A minibinder against a rhodanese-related sulfurtransferase

The starting design was a helical minibinder of 63 residues, modelled with its second and third helices against the strands and adjoining loops of a rhodanese-related sulfurtransferase from a Verrucomicrobiota bacterium. All structures and outcomes here were computed predictions, untested by experiment.

Target sequence: MTSATTTSALRRLQRWFQAQCDGDWEHGEGIAIETLDNPGWSLKVSLADTPLEHKAFAELKRDYESETEWLTCFLRDGKFMGACGPQKLEEMMEVFLTWAEES

Starting design: PSKEDIEKIKKKAKEKKSGMFAFLLQLLEEIVEAIEEEEGEGGEEEEMLEELIKLIEKFLNDN

Structure prediction before any mutation:
């Protein structure tokens, strides 16, 4: 699909996901986005057998003292792990995508 | 990490009253539960536990 609206984080995530689909990777843990009781969102992206598997990511925290504007991202157990407050889902996706799209 | 080390970190993180630390503590407890359920098979999960504790400590010490 060649949509003209290519700048949104959601569409970028869809494109990255499609690029990883090789008949095997997507049958594993893939990408998971879930709600949190905090409240908030989590993002887990499996990195094994992707170009990101050995790529370094410096863990981050933003606005962690805020109830609604917090965000943390780090690598753990072969996954990109992110969690954020209720209104930070798109920012969290952008953190992952910026990292993933850098050479 | 000892159970004493884990409880110390949990106390400090809970005092922050922070959504981020609440998430990290939930993740920590999931790993501890997985280790307890596997009895004698906690090698990789023990390493994951140690790594998470170090991350939490780093975040507690950063400004």

From the binder's second helix, Met20 lay against target Lys61, Tyr64, Trp70 and Thr72, and Phe23 against Leu36, Trp70, Thr72, Phe74 and Ala83. Binder Leu24 and Leu27 met target Phe74 and Arg76, respectively, while Ser18 and Gly19 made hydrogen bonds to the target's loops. The binder's third helix contributed Met48, Leu55, Lys58, Phe59 and Asp62, reaching target Asp77, Phe74, Glu59 and Lys61. Each round altered the working design, meaning the best binder so far, and was judged against it.

1. The p.Ser18Met variant underperformed the working design in predicted binding and was dropped. Binder Ser18, in the loop before the second helix, had hydrogen-bonded to the backbone of target Tyr64. Methionine, which has no hydroxyl, found no lasting contact. Binder Leu27 gained target Met81, but Phe23 lost Trp70. The serine probably helped to fix this end of the helix in place.

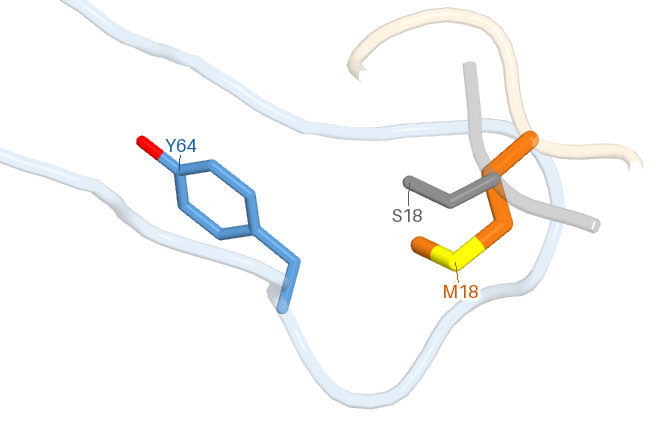
The p.Ser18Met change beside target Tyr64, with the old side chain gray, the new one orange and target residues blue. The close-ups each come from a single predicted structure, whose polar contacts are dashed; only those that persist from model to model count as bonds in the text.

2. Carrying p.Phe59Thr, the modelled complex appeared less stable than that of the working design, and the change was rejected. Binder Phe59, in the third helix, had rested against target Glu59 and Lys61. The variant could not be placed reliably, but a short threonine would probably cover less of those long side chains than an aromatic ring did.

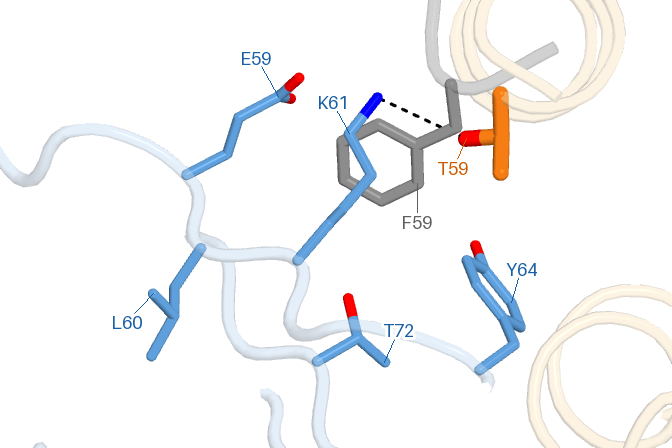
The p.Phe59Thr change with target Glu59, Leu60, Lys61, Tyr64 and Thr72.

3. Introducing p.Asn63Met left the predicted affinity about the same, and the working design stood. The binder's terminal asparagine had only grazed target Lys61 and Tyr64. Methionine packed against Tyr64 and Glu65, and binder Ile31 settled against target Arg76. Extra contact from a chain end, which is often mobile, seemed to be worth little.

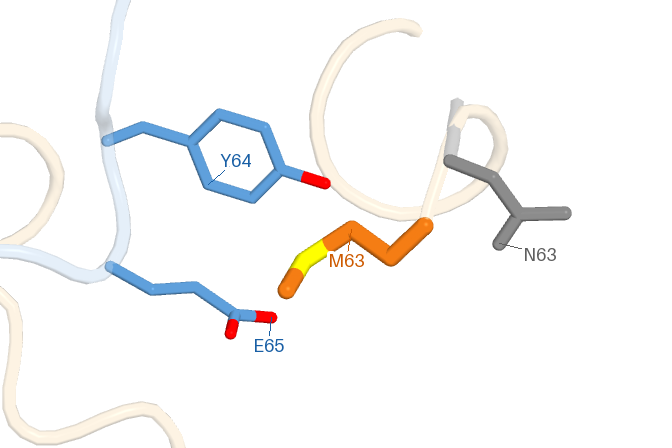
The p.Asn63Met change with target Tyr64 and Glu65.

4. The p.Ala22Ser variant paralleled the working design in predicted binding and was not adopted. Either residue at this position in the second helix just brushed target Asn38, and the added hydroxyl found no partner on the target.

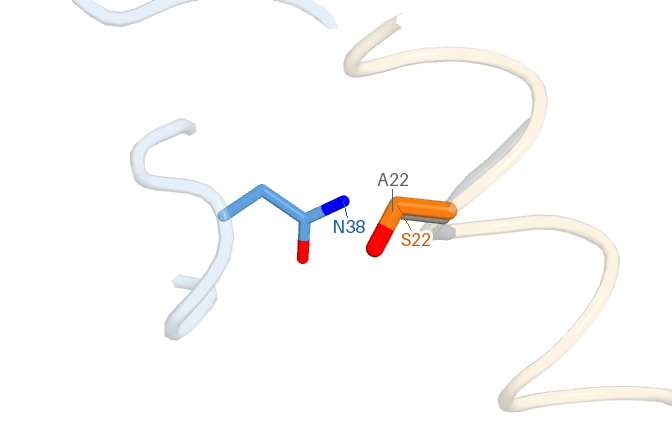
The p.Ala22Ser change beside target Asn38.

5. Carrying p.Leu24Ile + p.Leu27Gln + p.Ile31Gln + p.Leu55Tyr, the modelled complex appeared far less stable, and the set was discarded. Binder Leu24 and Leu55 had shared target Phe74, while Leu27 and, more faintly, Ile31 had met Arg76. No dependable binding arrangement emerged. Altering shape and polarity together may have spoiled this largely nonpolar patch, although no single change could be blamed.

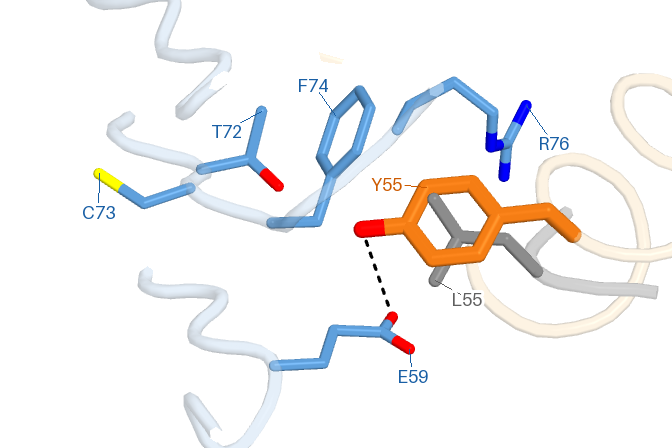
The p.Leu55Tyr change with target Glu59, Thr72, Cys73, Phe74 and Arg76.

6. Introducing p.Met20Asp sharply lowered the predicted affinity, so methionine stayed. Binder Met20 had nestled among target Lys61, Tyr64, Trp70 and Thr72, whereas the variant's position on the target was uncertain. Aspartate is short and charged, and it probably could neither fill this partly aromatic pocket nor repay the cost of shedding its water there.

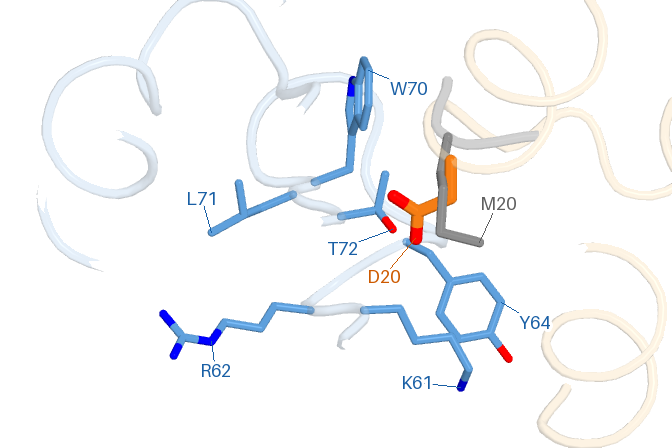
The p.Met20Asp variant laid onto the earlier design's pose, with target Lys61, Arg62, Tyr64, Trp70, Leu71 and Thr72.

7. The p.Ser18Ala + p.Phe21Arg + p.Ala22Gln + p.Met48Pro variant fell far short of the working design in predicted binding and was abandoned. Binder Phe21 and Ala22 had only skimmed target Tyr64 and Asn38, while Met48 had lain against Asp77. The variant yielded no trustworthy placement. Alanine removed the hydroxyl that had bonded to target Tyr64, and proline could have distorted the third helix, but the effects were inseparable.

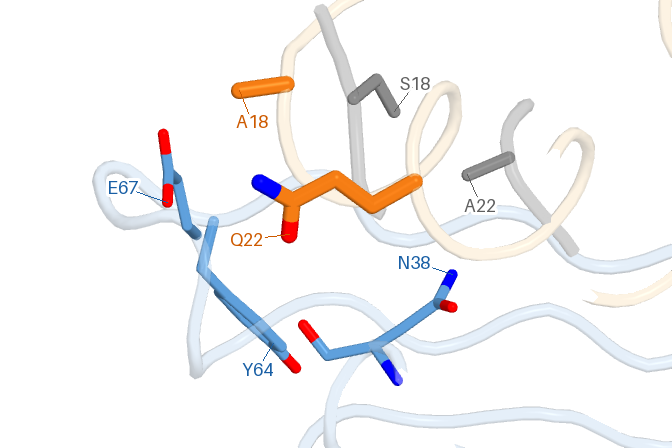
The p.Ser18Ala and p.Ala22Gln changes with target Asn38, Tyr64 and Glu67.

8. Carrying p.Met48Gln, the modelled complex appeared more stable, and this variant became the working design. Methionine in the binder's third helix had simply leaned on target Asp77. Glutamine preserved that packing and added hydrogen bonds to Asp77 and Arg76, while binder Ile31 also came against Arg76. An amide of similar reach, able to donate and accept hydrogen bonds, apparently suited this charged edge better.

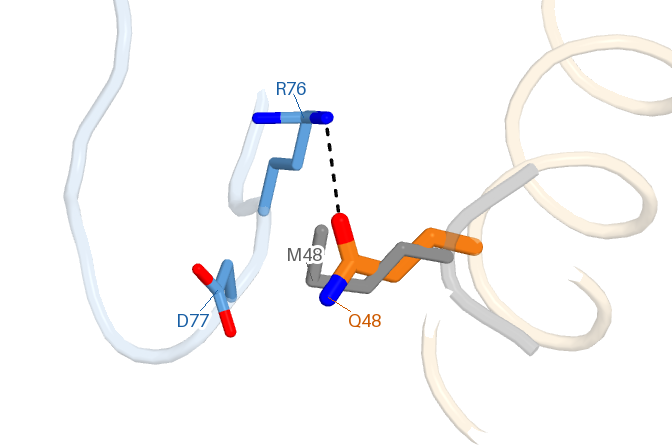
The p.Met48Gln change with target Arg76 and Asp77.

9. Introducing p.Gln26His kept the predicted affinity roughly level, and the change was not retained. Binder Gln26, in the second helix, had made only glancing contact with target Asn38, and histidine made none that persisted. Binder Gln48 also lost its hydrogen bond to target Arg76, which suggested that this particular bond was dispensable.

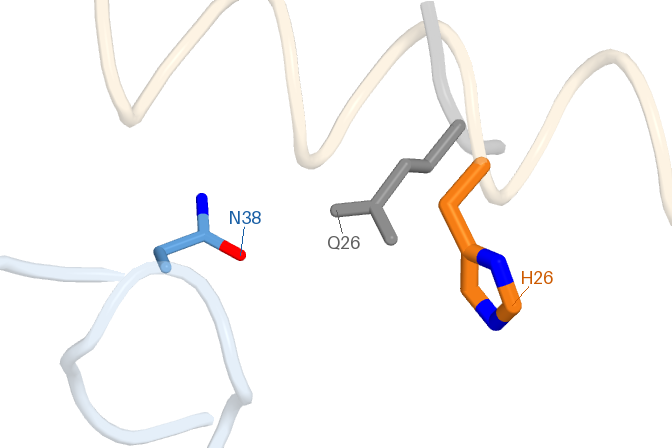
The p.Gln26His change beside target Asn38.

10. The p.Leu55Val variant underperformed the working design in predicted binding and was set aside. From the binder's third helix, Leu55 had packed against target Glu59 and Phe74, and valine scarcely reached either. Both residues are nonpolar, so the loss probably reflected valine's shorter reach, perhaps together with its weaker preference for helices.

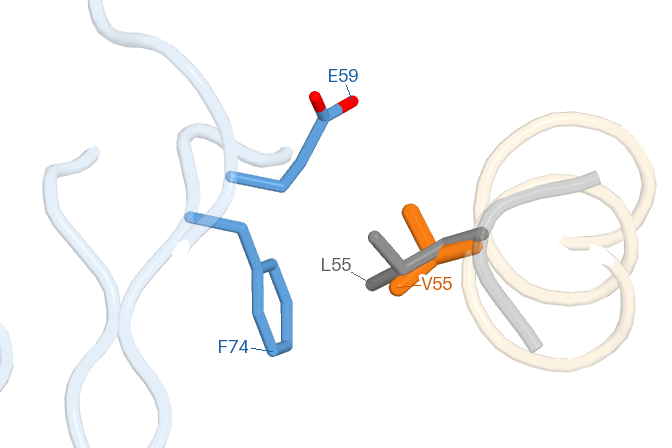
The p.Leu55Val change with target Glu59 and Phe74.

11. Carrying p.Leu27Trp, the modelled complex appeared less stable, and leucine was kept. Tryptophan met the same target residues that leucine had by then engaged: Phe74, Arg76 and Met81. However, binder Phe23 and Leu24 lost Phe74, and Ile31 lost Arg76. The bulky ring seemed to displace its neighbours, a cost that new contacts from binder Gln48 to target Arg76 and from Phe59 to Lys61 did not offset.

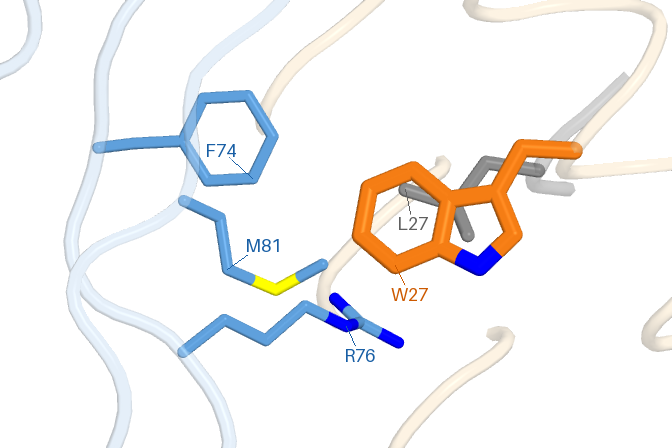
The p.Leu27Trp change with target Phe74, Arg76 and Met81.

12. Introducing p.Gly19Pro greatly raised the predicted affinity, and the change joined the working design. At the start of the binder's second helix, glycine had made backbone hydrogen bonds to target Asn38 and Ser66. Proline gave up the Ser66 bond, kept the one to Asn38 and laid its ring against Glu67 and Trp70. Binder Ser18 and Phe21 also packed against target Tyr64. Proline is well tolerated in a helix's first turn, and here it probably stiffened the backbone while supplying nonpolar surface that glycine lacked.

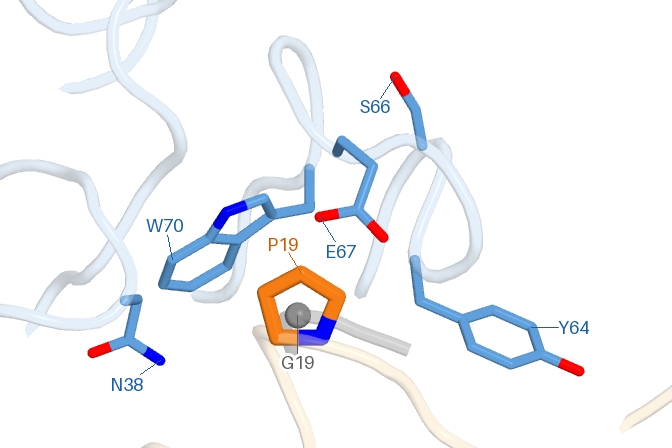
The p.Gly19Pro change with target Asn38, Tyr64, Ser66, Glu67 and Trp70.

13. The p.Ile35Val variant matched the working design in predicted binding and was not taken up. This position, farther along the binder's second helix, had no sustained contact with the target before or after the side chain was shortened.

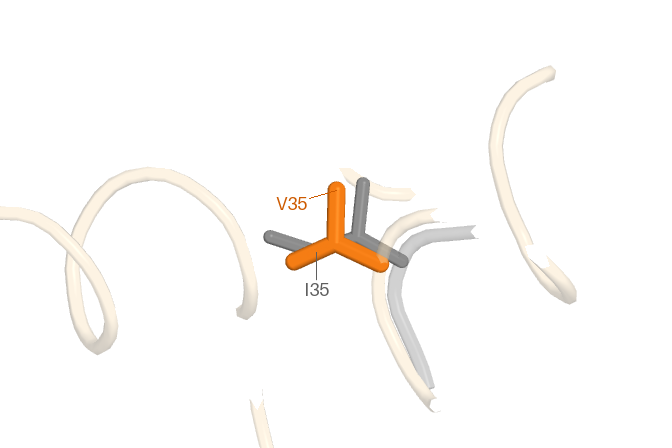
The p.Ile35Val change, with no target residue close enough to be drawn.

14. Carrying p.Phe23Tyr, the modelled complex appeared about as stable as before, and phenylalanine remained. Tyrosine kept the packing against target Leu36, Phe74 and Ala83 but not Trp70, while binder Asp62 gained a backbone hydrogen bond to target Lys61. The shared aromatic ring seemed to do the work, with the hydroxyl merely tolerated.

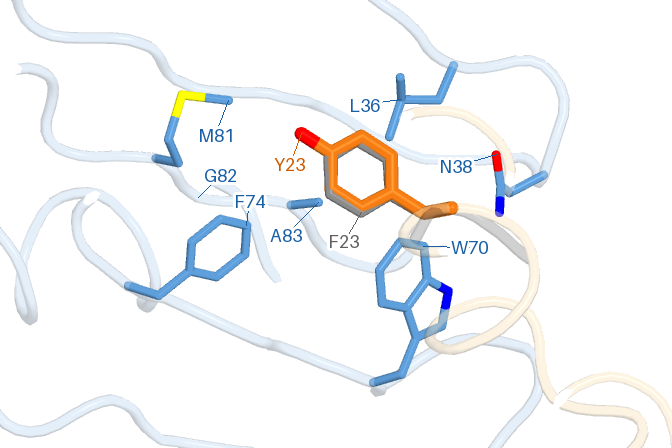
The p.Phe23Tyr change with target Leu36, Asn38, Trp70, Phe74, Met81, Gly82 and Ala83.

15. Introducing p.Phe59Arg lowered the predicted affinity by a wide margin, and the change was rejected. Binder Phe59 had covered target Glu59, Leu60 and Lys61. Arginine formed a salt bridge with Glu59 and a hydrogen bond to Thr72, but lost Leu60 and brought its positive charge close to that of Lys61. Binder Ser18, Phe23 and Lys58 also lost packing against target Tyr64, Trp70 and Glu59, respectively. Together with the threonine result, this suggested that the site favored a broad nonpolar face, with charge repulsion a likely further penalty.

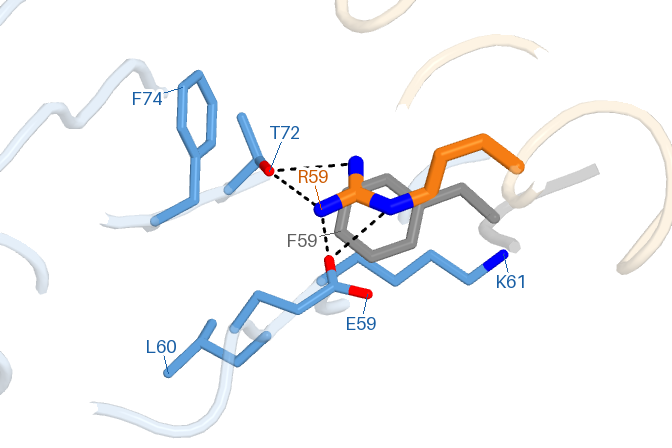
The p.Phe59Arg change with target Glu59, Leu60, Lys61, Thr72 and Phe74.

16. The p.Met20Trp + p.Phe23Trp + p.Leu24Lys + p.Leu27Glu variant trailed far behind the working design in predicted binding and was discarded. The original binder residues had formed a nonpolar stripe along the second helix, covering the target from Tyr64 and Trp70 across Phe74 to Arg76. How the variant would sit was unresolved. Crowding by the tryptophans and charges placed over target Phe74 were both plausible causes, but neither was tested alone.

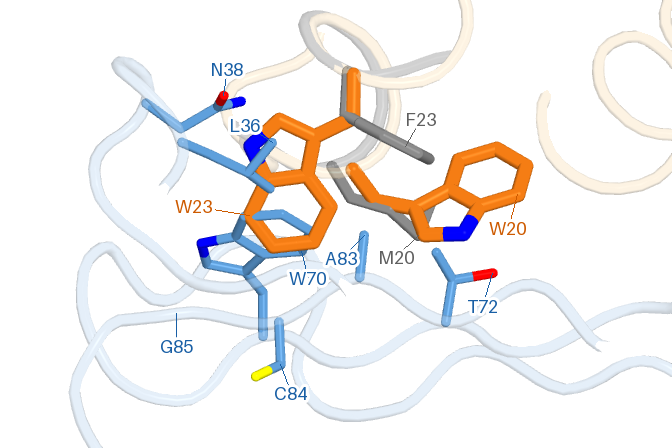
The p.Phe23Trp and p.Met20Trp changes, with the variant laid onto the earlier design's pose, beside target Leu36, Asn38, Trp70, Thr72, Ala83, Cys84 and Gly85.

17. Carrying p.Asn63Gln, the modelled complex appeared about as stable as that of the working design, which stayed unchanged. The binder's terminal asparagine by now had no regular partner, and glutamine only grazed target Lys61. As with methionine, the chain end seemed to matter little.

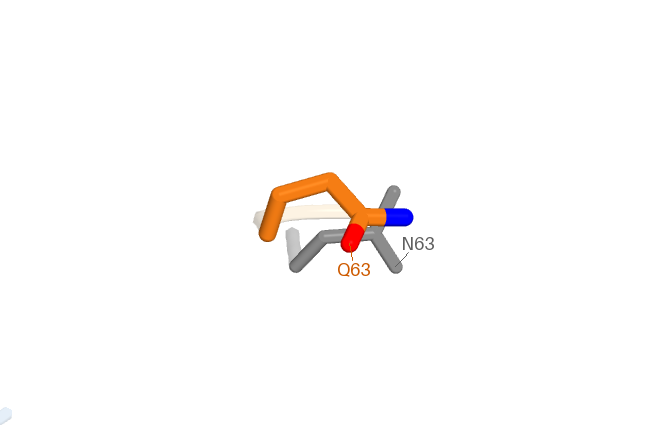
The p.Asn63Gln change, with no target residue near enough to be drawn.

18. Introducing p.Phe21Tyr + p.Ile31Gln + p.Gly42Ser + p.Lys58Arg raised the predicted affinity, and the whole set was carried forward. Binder Tyr21 lay against target Tyr64 as phenylalanine had, and Gln31 replaced isoleucine's packing on target Arg76 with a hydrogen bond, while Gln48 lost its own bond to that arginine. Binder Arg58 preserved the salt bridge to target Glu59 without lysine's packing, and position 42 stayed clear of the target. Binder Phe59 gained a backbone hydrogen bond to target Lys61. No single change could be credited, although glutamine at position 31, also present in round 5, was evidently compatible with the modelled interface.

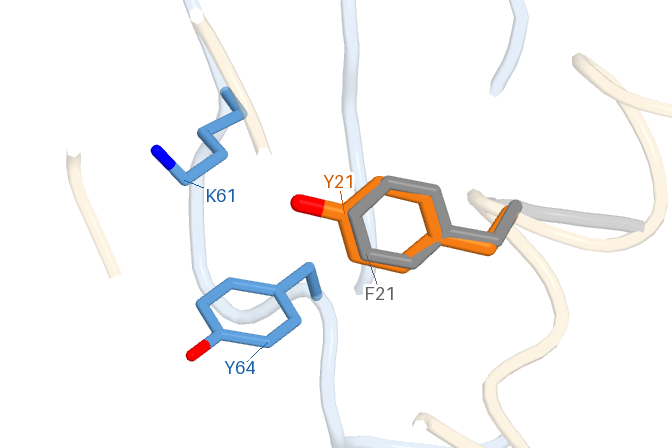
The p.Phe21Tyr change with target Lys61 and Tyr64.

19. The p.Lys54Glu variant paralleled the working design in predicted binding and was not adopted. Neither residue at this position in the binder's third helix engaged the target consistently, which probably explained why reversing the charge mattered so little.

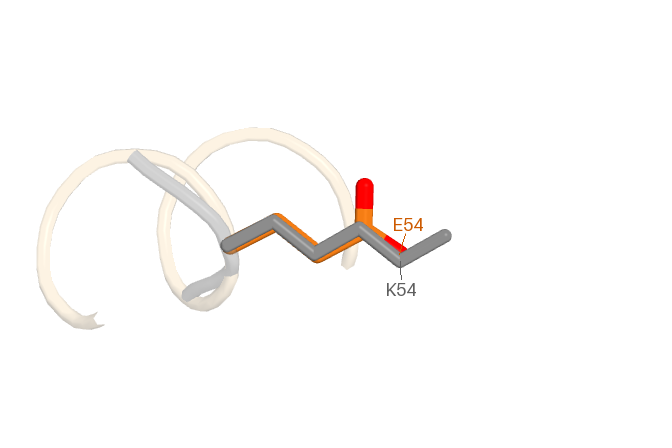
The p.Lys54Glu change, with no target residue close enough to be shown.

The best design overall came from round 18 and carried p.Gly19Pro + p.Phe21Tyr + p.Ile31Gln + p.Gly42Ser + p.Met48Gln + p.Lys58Arg. Its predicted binding far exceeded that of the starting design, and its interface was modelled with confidence.

Final design: PSKEDIEKIKKKAKEKKSPMYAFLLQLLEEQVEAIEEEEGESGEEEEQLEELIKLIERFLNDN

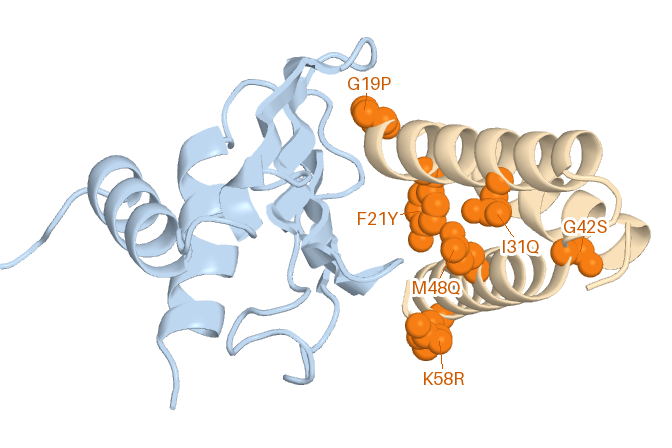
The whole final complex, with the target pale blue, the binder pale orange and side chains that differ from the start shown as orange spheres.

Against this target, the predictions favored a closely fitted nonpolar centre. Binder Met20 occupied the pocket beside target Tyr64 and Trp70, and phenylalanine or tyrosine at position 23 covered Leu36, Phe74 and Ala83. Binder leucines 24, 27 and 55 surrounded target Phe74, while Phe59 spanned Glu59 to Lys61. At the start of the binder's second helix, the predictions favored serine at 18, bonded to the backbone of target Tyr64, and proline at 19, against Glu67 and Trp70.

Polar side chains suited the rim, most clearly binder Gln48 beside target Asp77. Binder Gln31 at target Arg76, Arg58 at Glu59 and Tyr21 at Tyr64 were supported only as part of a group. Binder positions 22, 26, 35, 54 and 63 were indifferent to the changes tried singly. The predictions argued against methionine at binder position 18, a short acidic residue at 20, tryptophan's bulk at 27, a shortened side chain at 55, and a small polar or positively charged residue at 59.